# Mutating a minibinder against a Pop8-like protein

The target is the ribonucleases P/MRP subunit Pop8-like domain-containing protein from Agaricomycetes.

Target sequence: MPSLKTSYHYIRFSVSPPTSDALKIRKTVQDALMQSFGLVAANTYMDVLWLAEDGSEIVLRVGESDASNVMVAVTTSTSSPRLSVTRESPFLPSLLASNINL

Starting binder sequence: DEYIETLLKALEMVLKYQVRNPENSLRTIREVFLEWLEELMREYEGDEEFQRVLEEIKEKVRNAKSKEEFERIFDELVRKVRRLMSQ

Structure prediction before any mutation:
Amino acid sequence: MPSLKTSYHYIRFSVSPPTSDALKIRKTVQDALMQSFGLVAANTYMDVLWLAEDGSEIVLRVGESDASNVMVAVTTSTSSPRLSVTRESPFLPSLLASNINL
Amino acid sequence: DEYIETLLKALEMVLKYQVRNPENSLRTIREVFLEWLEELMREYEGDEEFQRVLEEIKEKVRNAKSKEEFERIFDELVRKVRRLMSQ
Repeated sequence: MPSLKTSYHYIRFSVSPPTSDALKIRKTVQDALMQSFGLVAANTYMDVLWLAEDGSEIVLRVGESDASNVMVAVTTSTSSPRLSVTRESPFLPSLLASNINL
Repeated sequence: DEYIETLLKALEMVLKYQVRNPENSLRTIREVFLEWLEELMREYEGDEEFQRVLEEIKEKVRNAKSKEEFERIFDELVRKVRRLMSQ
């Protein structure tokens, strides 16, 4: 079997102020993880799967076991841009499909 | 079906973003594409022709060697799904 996709979790964040630079958003998450959980956590695997053209939303893929820490770290962070969890799911299509149906 | 069109649109959005980002590996694109295909297969459970088409696409996704191949496979998926939905 190839590497199992069920080991991932997907998190959609709103981004305020809008930020079109994915590397800046990635750094914000890494800094939040460092602040909350230390240096090892700052190197947590994450992939940017999608960033809205206006920079107002981003979808990250993280390890399933890391998702809670990422969400806690980002939620407690005071840095900019501010990231707020709007949806999260172990299953990416349902996370994106529900937004488009609105 | 509006839900299926929404899923295809969402996959297109992710794929276009991933193609533009040279740092993302083919592994990420392949894994996301396969996850979408599995959702489509669940939506058309019991439709043997849809299952056959989706399995064919799934095999192409497994063997794809470039981002351009993923784009061509996605275009094929869209055409085939829309054709089957219009019957």

All structures and binding effects here are computed rather than measured, and would need experiments to confirm them.

## Methionine in place of Glu35

What happens when methionine replaces Glu35 in the binder's second helix? The mutation is predicted to impair binding, so the starting design remains the reference, the best design so far. Glu35 hydrogen-bonds to the target's Tyr10 and the backbone of its Leu92. Methionine cannot supply comparable bonds, which may explain the setback, but this variant's placement is too uncertain to read its contacts.

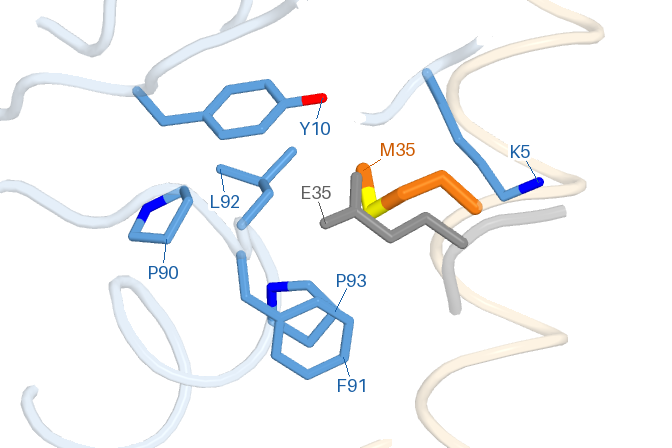
Methionine in place of Glu35, overlaid on the earlier design's pose, with the old side chain gray, the new one orange and target residues including Tyr10 and Leu92 blue. Dashes in these pictures mark polar contacts in a single prediction; the text goes by what most predictions agree on, which may be fewer bonds.

## Aspartate in place of Arg27

Does reversing a charge on the same helix matter? Aspartate in place of Arg27 leaves predicted binding about the same, and the reference stands. Arginine only grazes the target's Tyr8 and aspartate makes no lasting contact, so there seems little to lose.

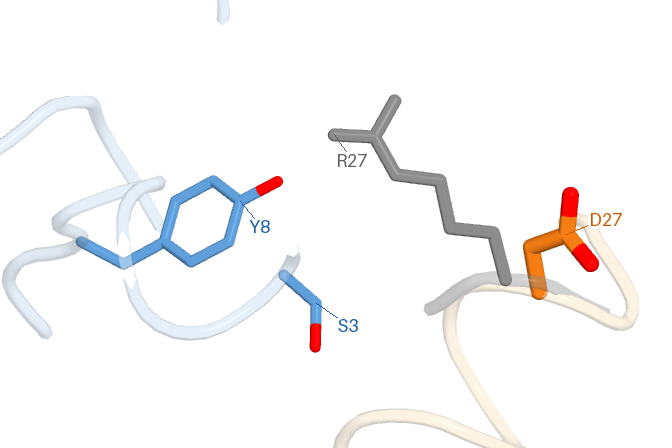
Aspartate in place of Arg27, with target Ser3 and Tyr8.

## Arginine in place of Tyr3

What about arginine in place of Tyr3, early in the first helix? The calculation is largely indifferent, and tyrosine stays. Its glancing contact with the target's Ala97 disappears, as does binder Glu35's contact with target Phe91, suggesting that neither carries much weight.

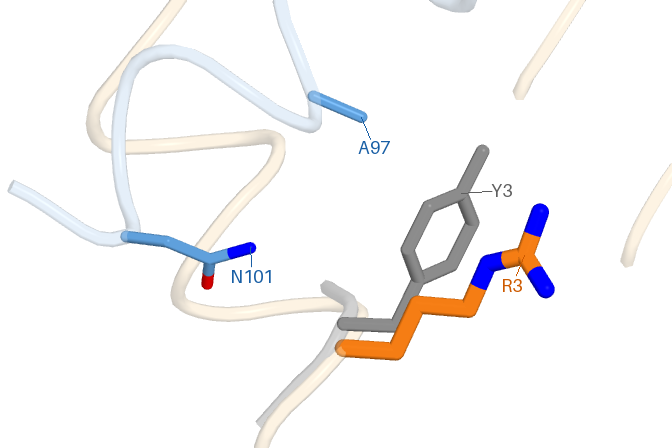
Arginine in place of Tyr3, with target Ala97 and Asn101.

## Lysine in place of Thr6

How does lysine fare in place of Thr6, one turn along? It is predicted to improve binding greatly, and this variant becomes the reference.

Threonine lies against the target's Ala97 and Ile100 and hydrogen-bonds to its Asn101. Lysine gives up that bond, keeps the packing and also reaches target Leu102. Its long hydrocarbon stem probably suits this nonpolar stretch at the end of the target chain. Elsewhere, binder Leu7 gains contact with target Ala97, while binder Glu35 and Glu39 lose target Phe91.

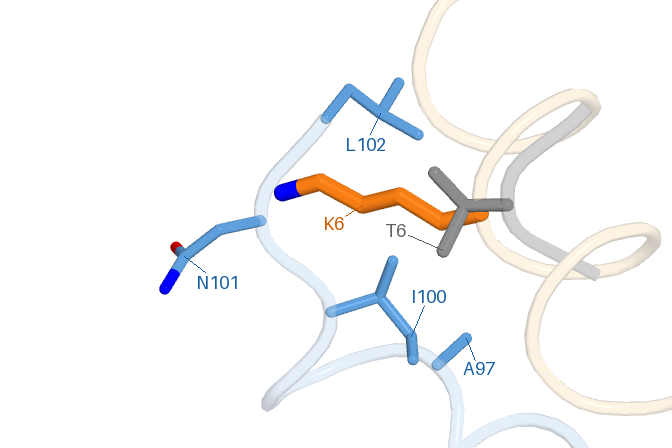
Lysine in place of Thr6, with target Ala97, Ile100, Asn101 and Leu102.

## Histidine in place of Glu31

What does histidine do in place of Glu31 on the second helix? The calculation disfavors it, and glutamate stays. A salt bridge to Arg61, on a target strand, is exchanged for contact with target Tyr8. Histidine is mostly uncharged, and its packing apparently cannot repay the lost charge pair.

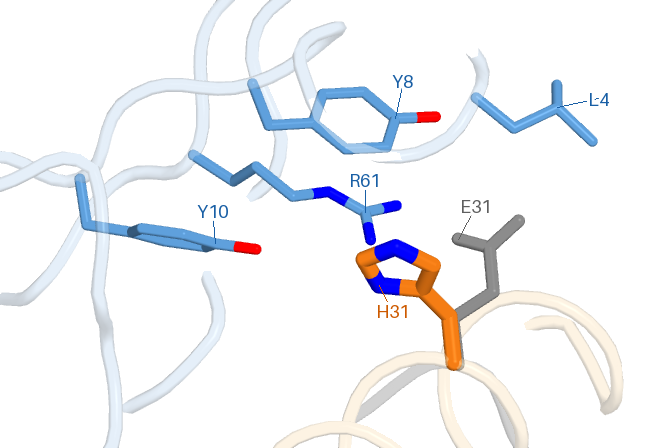
Histidine in place of Glu31, with target Tyr8, Tyr10 and Arg61.

## Isoleucine in place of Leu7

Does it matter if the first helix carries isoleucine in place of its isomer Leu7? This mutation is predicted to impair binding severely and is dropped. Leucine rests against the target's Pro93 and Ala97, whereas isoleucine meets Phe91 and Pro93. Other contacts shift too, with binder Ala10 losing target Ile100. Branching closer to the backbone may change how the helix sits.

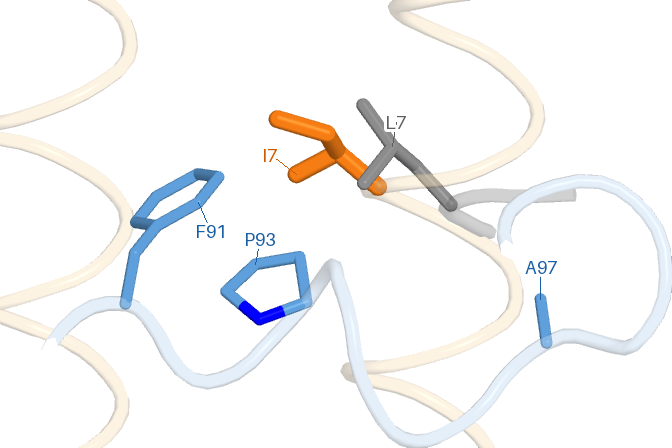
Isoleucine in place of Leu7, with target Phe91, Pro93 and Ala97.

## Phenylalanine in place of Trp36

How does the second helix take phenylalanine in place of Trp36? The calculation favors it, and it joins Lys6 in the reference. Both rings touch Leu92, Pro93 and Leu96 on a target helix, and binder Leu7 loses target Ala97, so the contacts do not explain the gain. The smaller ring may simply fit this nonpolar patch more comfortably.

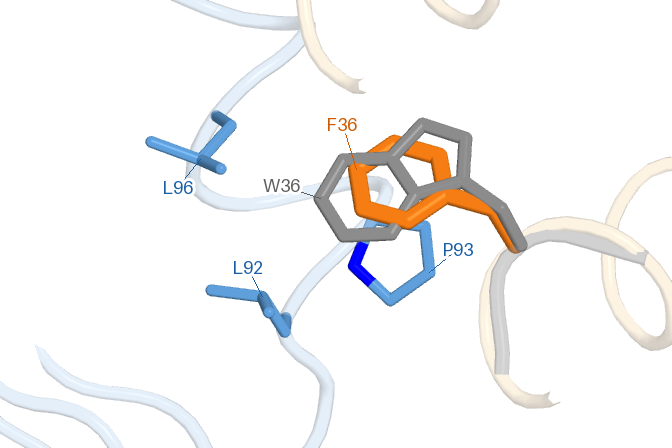
Phenylalanine in place of Trp36, with target Leu92, Pro93 and Leu96.

## Alanine in place of Leu7

What follows from putting alanine in place of Leu7? It is strongly disfavored by the calculation, so leucine remains. Contact with the target's Pro93 vanishes, and binder Glu5 and Lys6 both lose target Leu102. New contacts elsewhere, including a hydrogen bond from binder Glu31 to target Tyr8, do not compensate. Taken with the isoleucine round, this suggests that both leucine's reach and its shape matter.

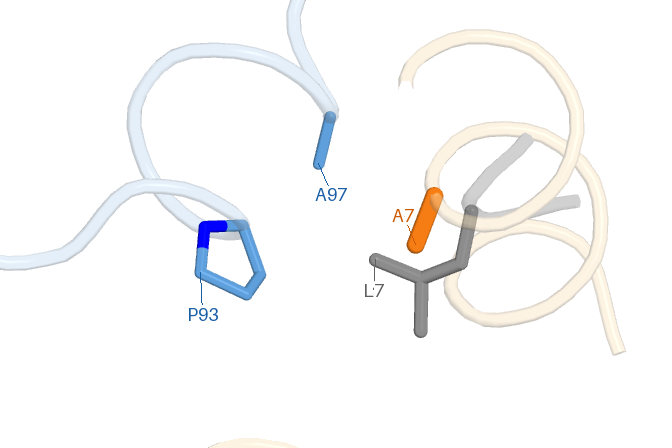
Alanine in place of Leu7, with target Pro93 and Ala97.

## Tryptophan in place of Glu39

What if the second helix offers tryptophan in place of Glu39? The mutation is predicted to impair binding sharply and is not kept. Glutamate touches the target's Pro93, while tryptophan spreads across Phe91, Pro93 and Ser94. Meanwhile, binder Tyr3 and Lys6 lose target Ala97, and binder Glu5 loses target Leu102. The bulky ring may win local contact at the first helix's expense.

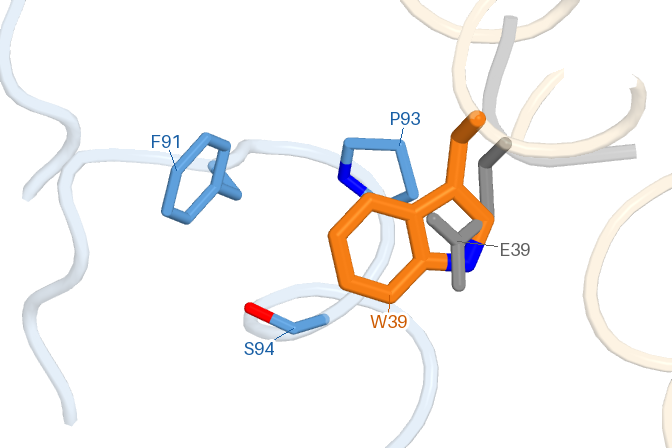
Tryptophan in place of Glu39, with target Phe91, Pro93 and Ser94.

## Isoleucine in place of Glu39

And isoleucine in place of Glu39? The calculation strongly disfavors this too, leaving the reference unchanged. Isoleucine keeps target Pro93 and adds Phe91, but binder Phe36 loses target Leu96. Since nonpolar residues of different sizes both fare badly, glutamate's charge or flexibility may count for more than extra packing.

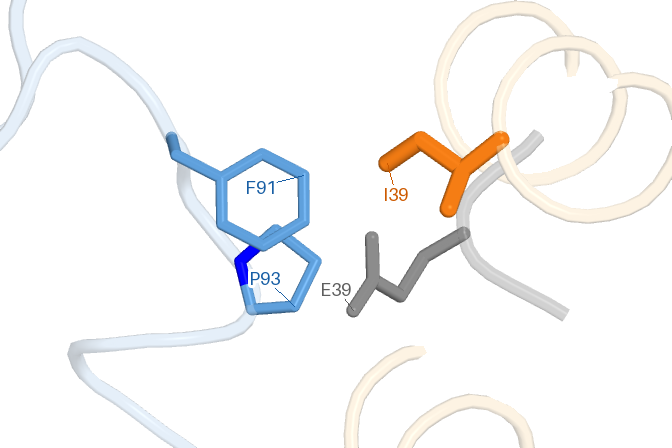
Isoleucine in place of Glu39, with target Phe91 and Pro93.

## Arginine in place of Lys9

Is arginine in place of Lys9 any different on the first helix? Predicted binding hardly moves, and lysine is retained. Both long, positive side chains lie against the target's Ile100. Binder Thr28 loses its hydrogen bond to target Arg61, with no evident net cost.

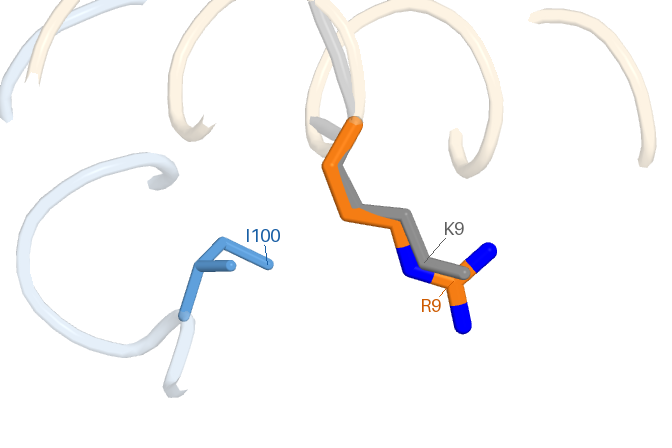
Arginine in place of Lys9, with target Ile100.

## Leucine in place of Phe36

How does leucine perform in place of Phe36? It is predicted to impair binding greatly, so phenylalanine stays. Leucine holds on to the target's Pro93 but misses Leu92 and Leu96, and binder Glu5 and Lys6 lose target Leu102. Being nonpolar seems insufficient here, since a broad, flat ring spans the patch as leucine does not.

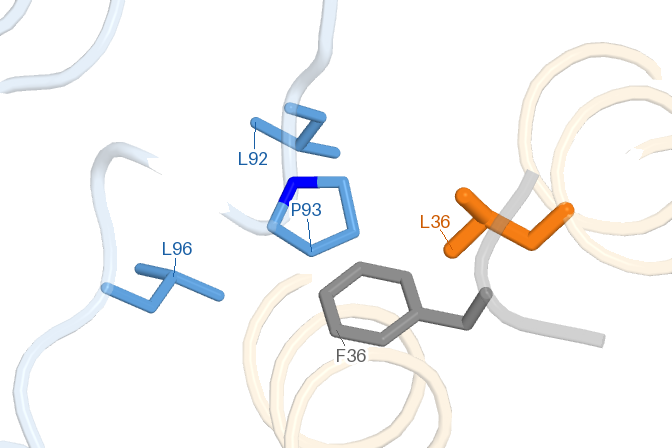
Leucine in place of Phe36, with target Leu92, Pro93 and Leu96.

## Methionine in place of Lys6

What comes of methionine, also long and unbranched, in place of Lys6? It is heavily disfavored by the calculation and set aside. Like the original threonine, methionine touches the target's Ala97 and Ile100 without reaching Leu102. Binder Phe36 also loses target Leu96. Lysine's advantage may lie in its reach or in its positive charge near the target's C-terminus, though no salt bridge is seen there.

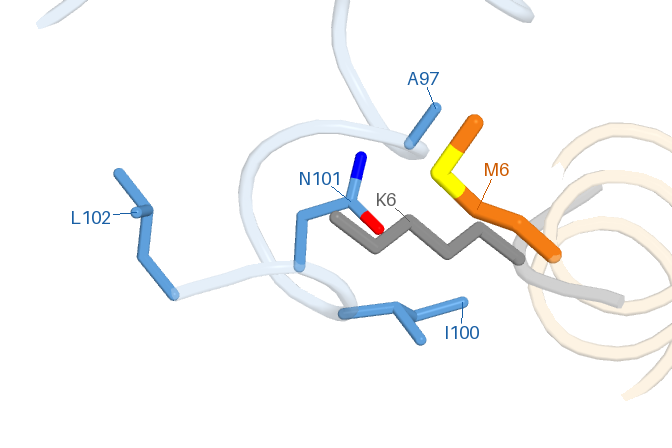
Methionine in place of Lys6, with target Ala97, Ile100, Asn101 and Leu102.

## Valine in place of Phe36

Where does valine in place of Phe36 leave the design? The calculation disfavors it, and the reference holds. Valine only brushes the target's Pro93 and loses Leu92 and Leu96, again suggesting that a ring is preferred. New contacts, between binder Val14 and target Leu96 and between binder Arg27 and target Tyr8, may explain why the penalty is milder than leucine's.

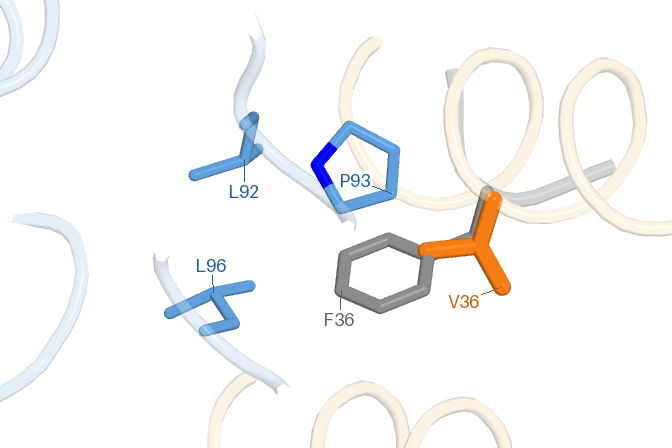
Valine in place of Phe36, with target Leu92, Pro93 and Leu96.

## Valine in place of Asn24

What does valine in place of Asn24 do in the loop between these helices? It is predicted to improve binding and is carried into the reference. Asparagine skims the target's Asp47 and Val48, and valine skims only Val48, so direct contact explains little. Binder Val14 gains target Leu96, while binder Gln18 loses its hydrogen bond to the backbone of target Val48. The benefit may be indirect, through a small repositioning of the first helix.

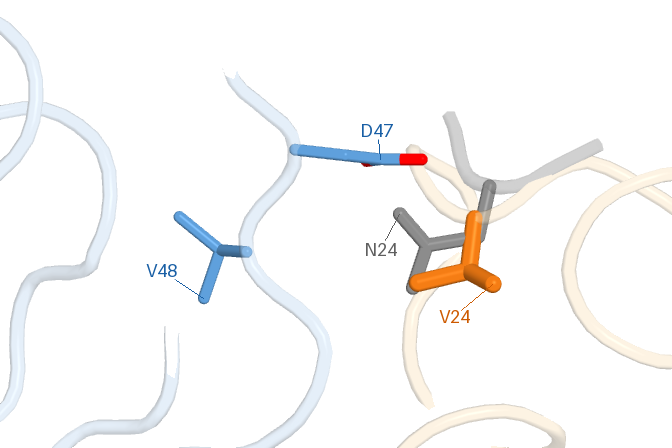
Valine in place of Asn24, with target Asp47 and Val48.

## Phenylalanine in place of Glu35

What is the effect of phenylalanine in place of Glu35? The calculation rates it about level, so glutamate stays. The hydrogen bond to the target's Tyr10 gives way to packing against its Tyr10, Phe91 and Leu92, with Pro93 contact retained. A ring may offset the lost bond in a way that methionine, tried in the starting design, did not.

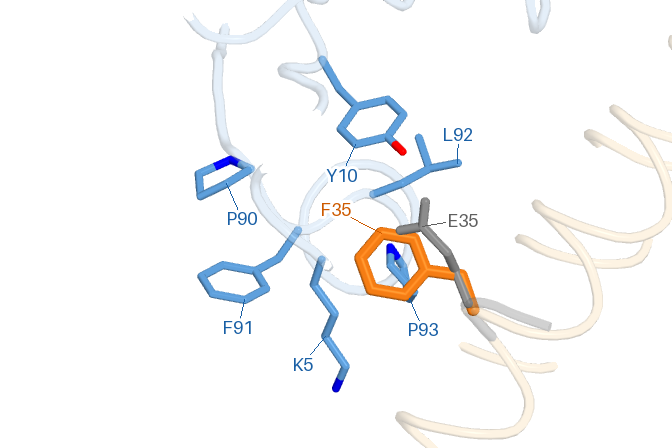
Phenylalanine in place of Glu35, with target Tyr10, Phe91, Leu92 and Pro93.

## Glutamate in place of Arg27

Does glutamate in place of Arg27 change anything? Predicted binding is essentially unchanged, and the mutation is not adopted. As in the aspartate round, a faint touch on the target's Tyr8 is lost and no stable contact replaces it.

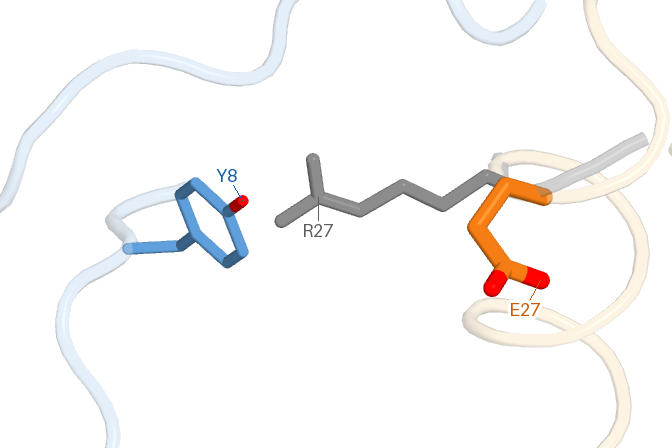
Glutamate in place of Arg27, with target Tyr8.

## What this target wants from a binder

The best design overall has this sequence: DEYIEKLLKALEMVLKYQVRNPEVSLRTIREVFLEFLEELMREYEGDEEFQRVLEEIKEKVRNAKSKEEFERIFDELVRKVRRLMSQ

It carries lysine in place of Thr6, valine in place of Asn24 and phenylalanine in place of Trp36, and is predicted to bind far better than the start, with a confidently modelled interface.

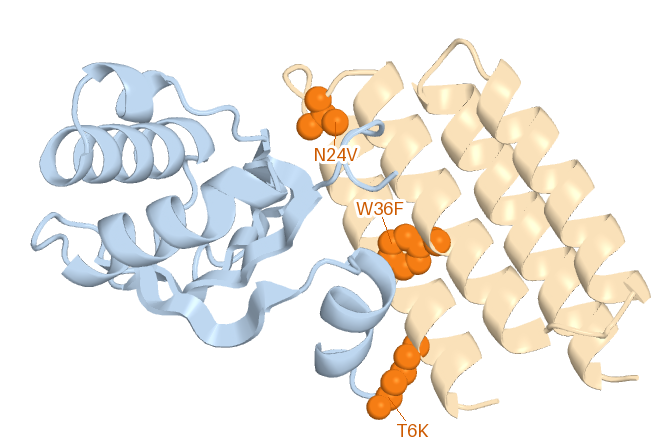
The whole final complex, with the target pale blue, the binder pale orange and the side chains that differ from the start as orange spheres.

The predictions favor a close fit to the target's nonpolar helix and tail, from Leu92 to Leu102. On the binder, that means lysine at position 6 reaching the tail, leucine at 7 against target Pro93, and an aromatic ring at 36, preferably phenylalanine. Glutamate is preferred at binder position 39 and valine at 24, for less visible reasons.

Along the target's strands, the predictions favor keeping binder Glu31 paired with target Arg61, and either glutamate or phenylalanine at binder position 35 beside target Tyr10. Binder Met13, Tyr17 and Val32 add packing there, and Gln18 and Thr28 add hydrogen bonds, though none of these was varied. Binder positions 3, 9 and 27 tolerate the mutations tried.

The calculation argues against threonine or methionine at binder position 6, alanine or isoleucine at 7, histidine at 31, methionine at 35, leucine or valine at 36, and bulky nonpolar residues at 39, even though those touch more of the target locally.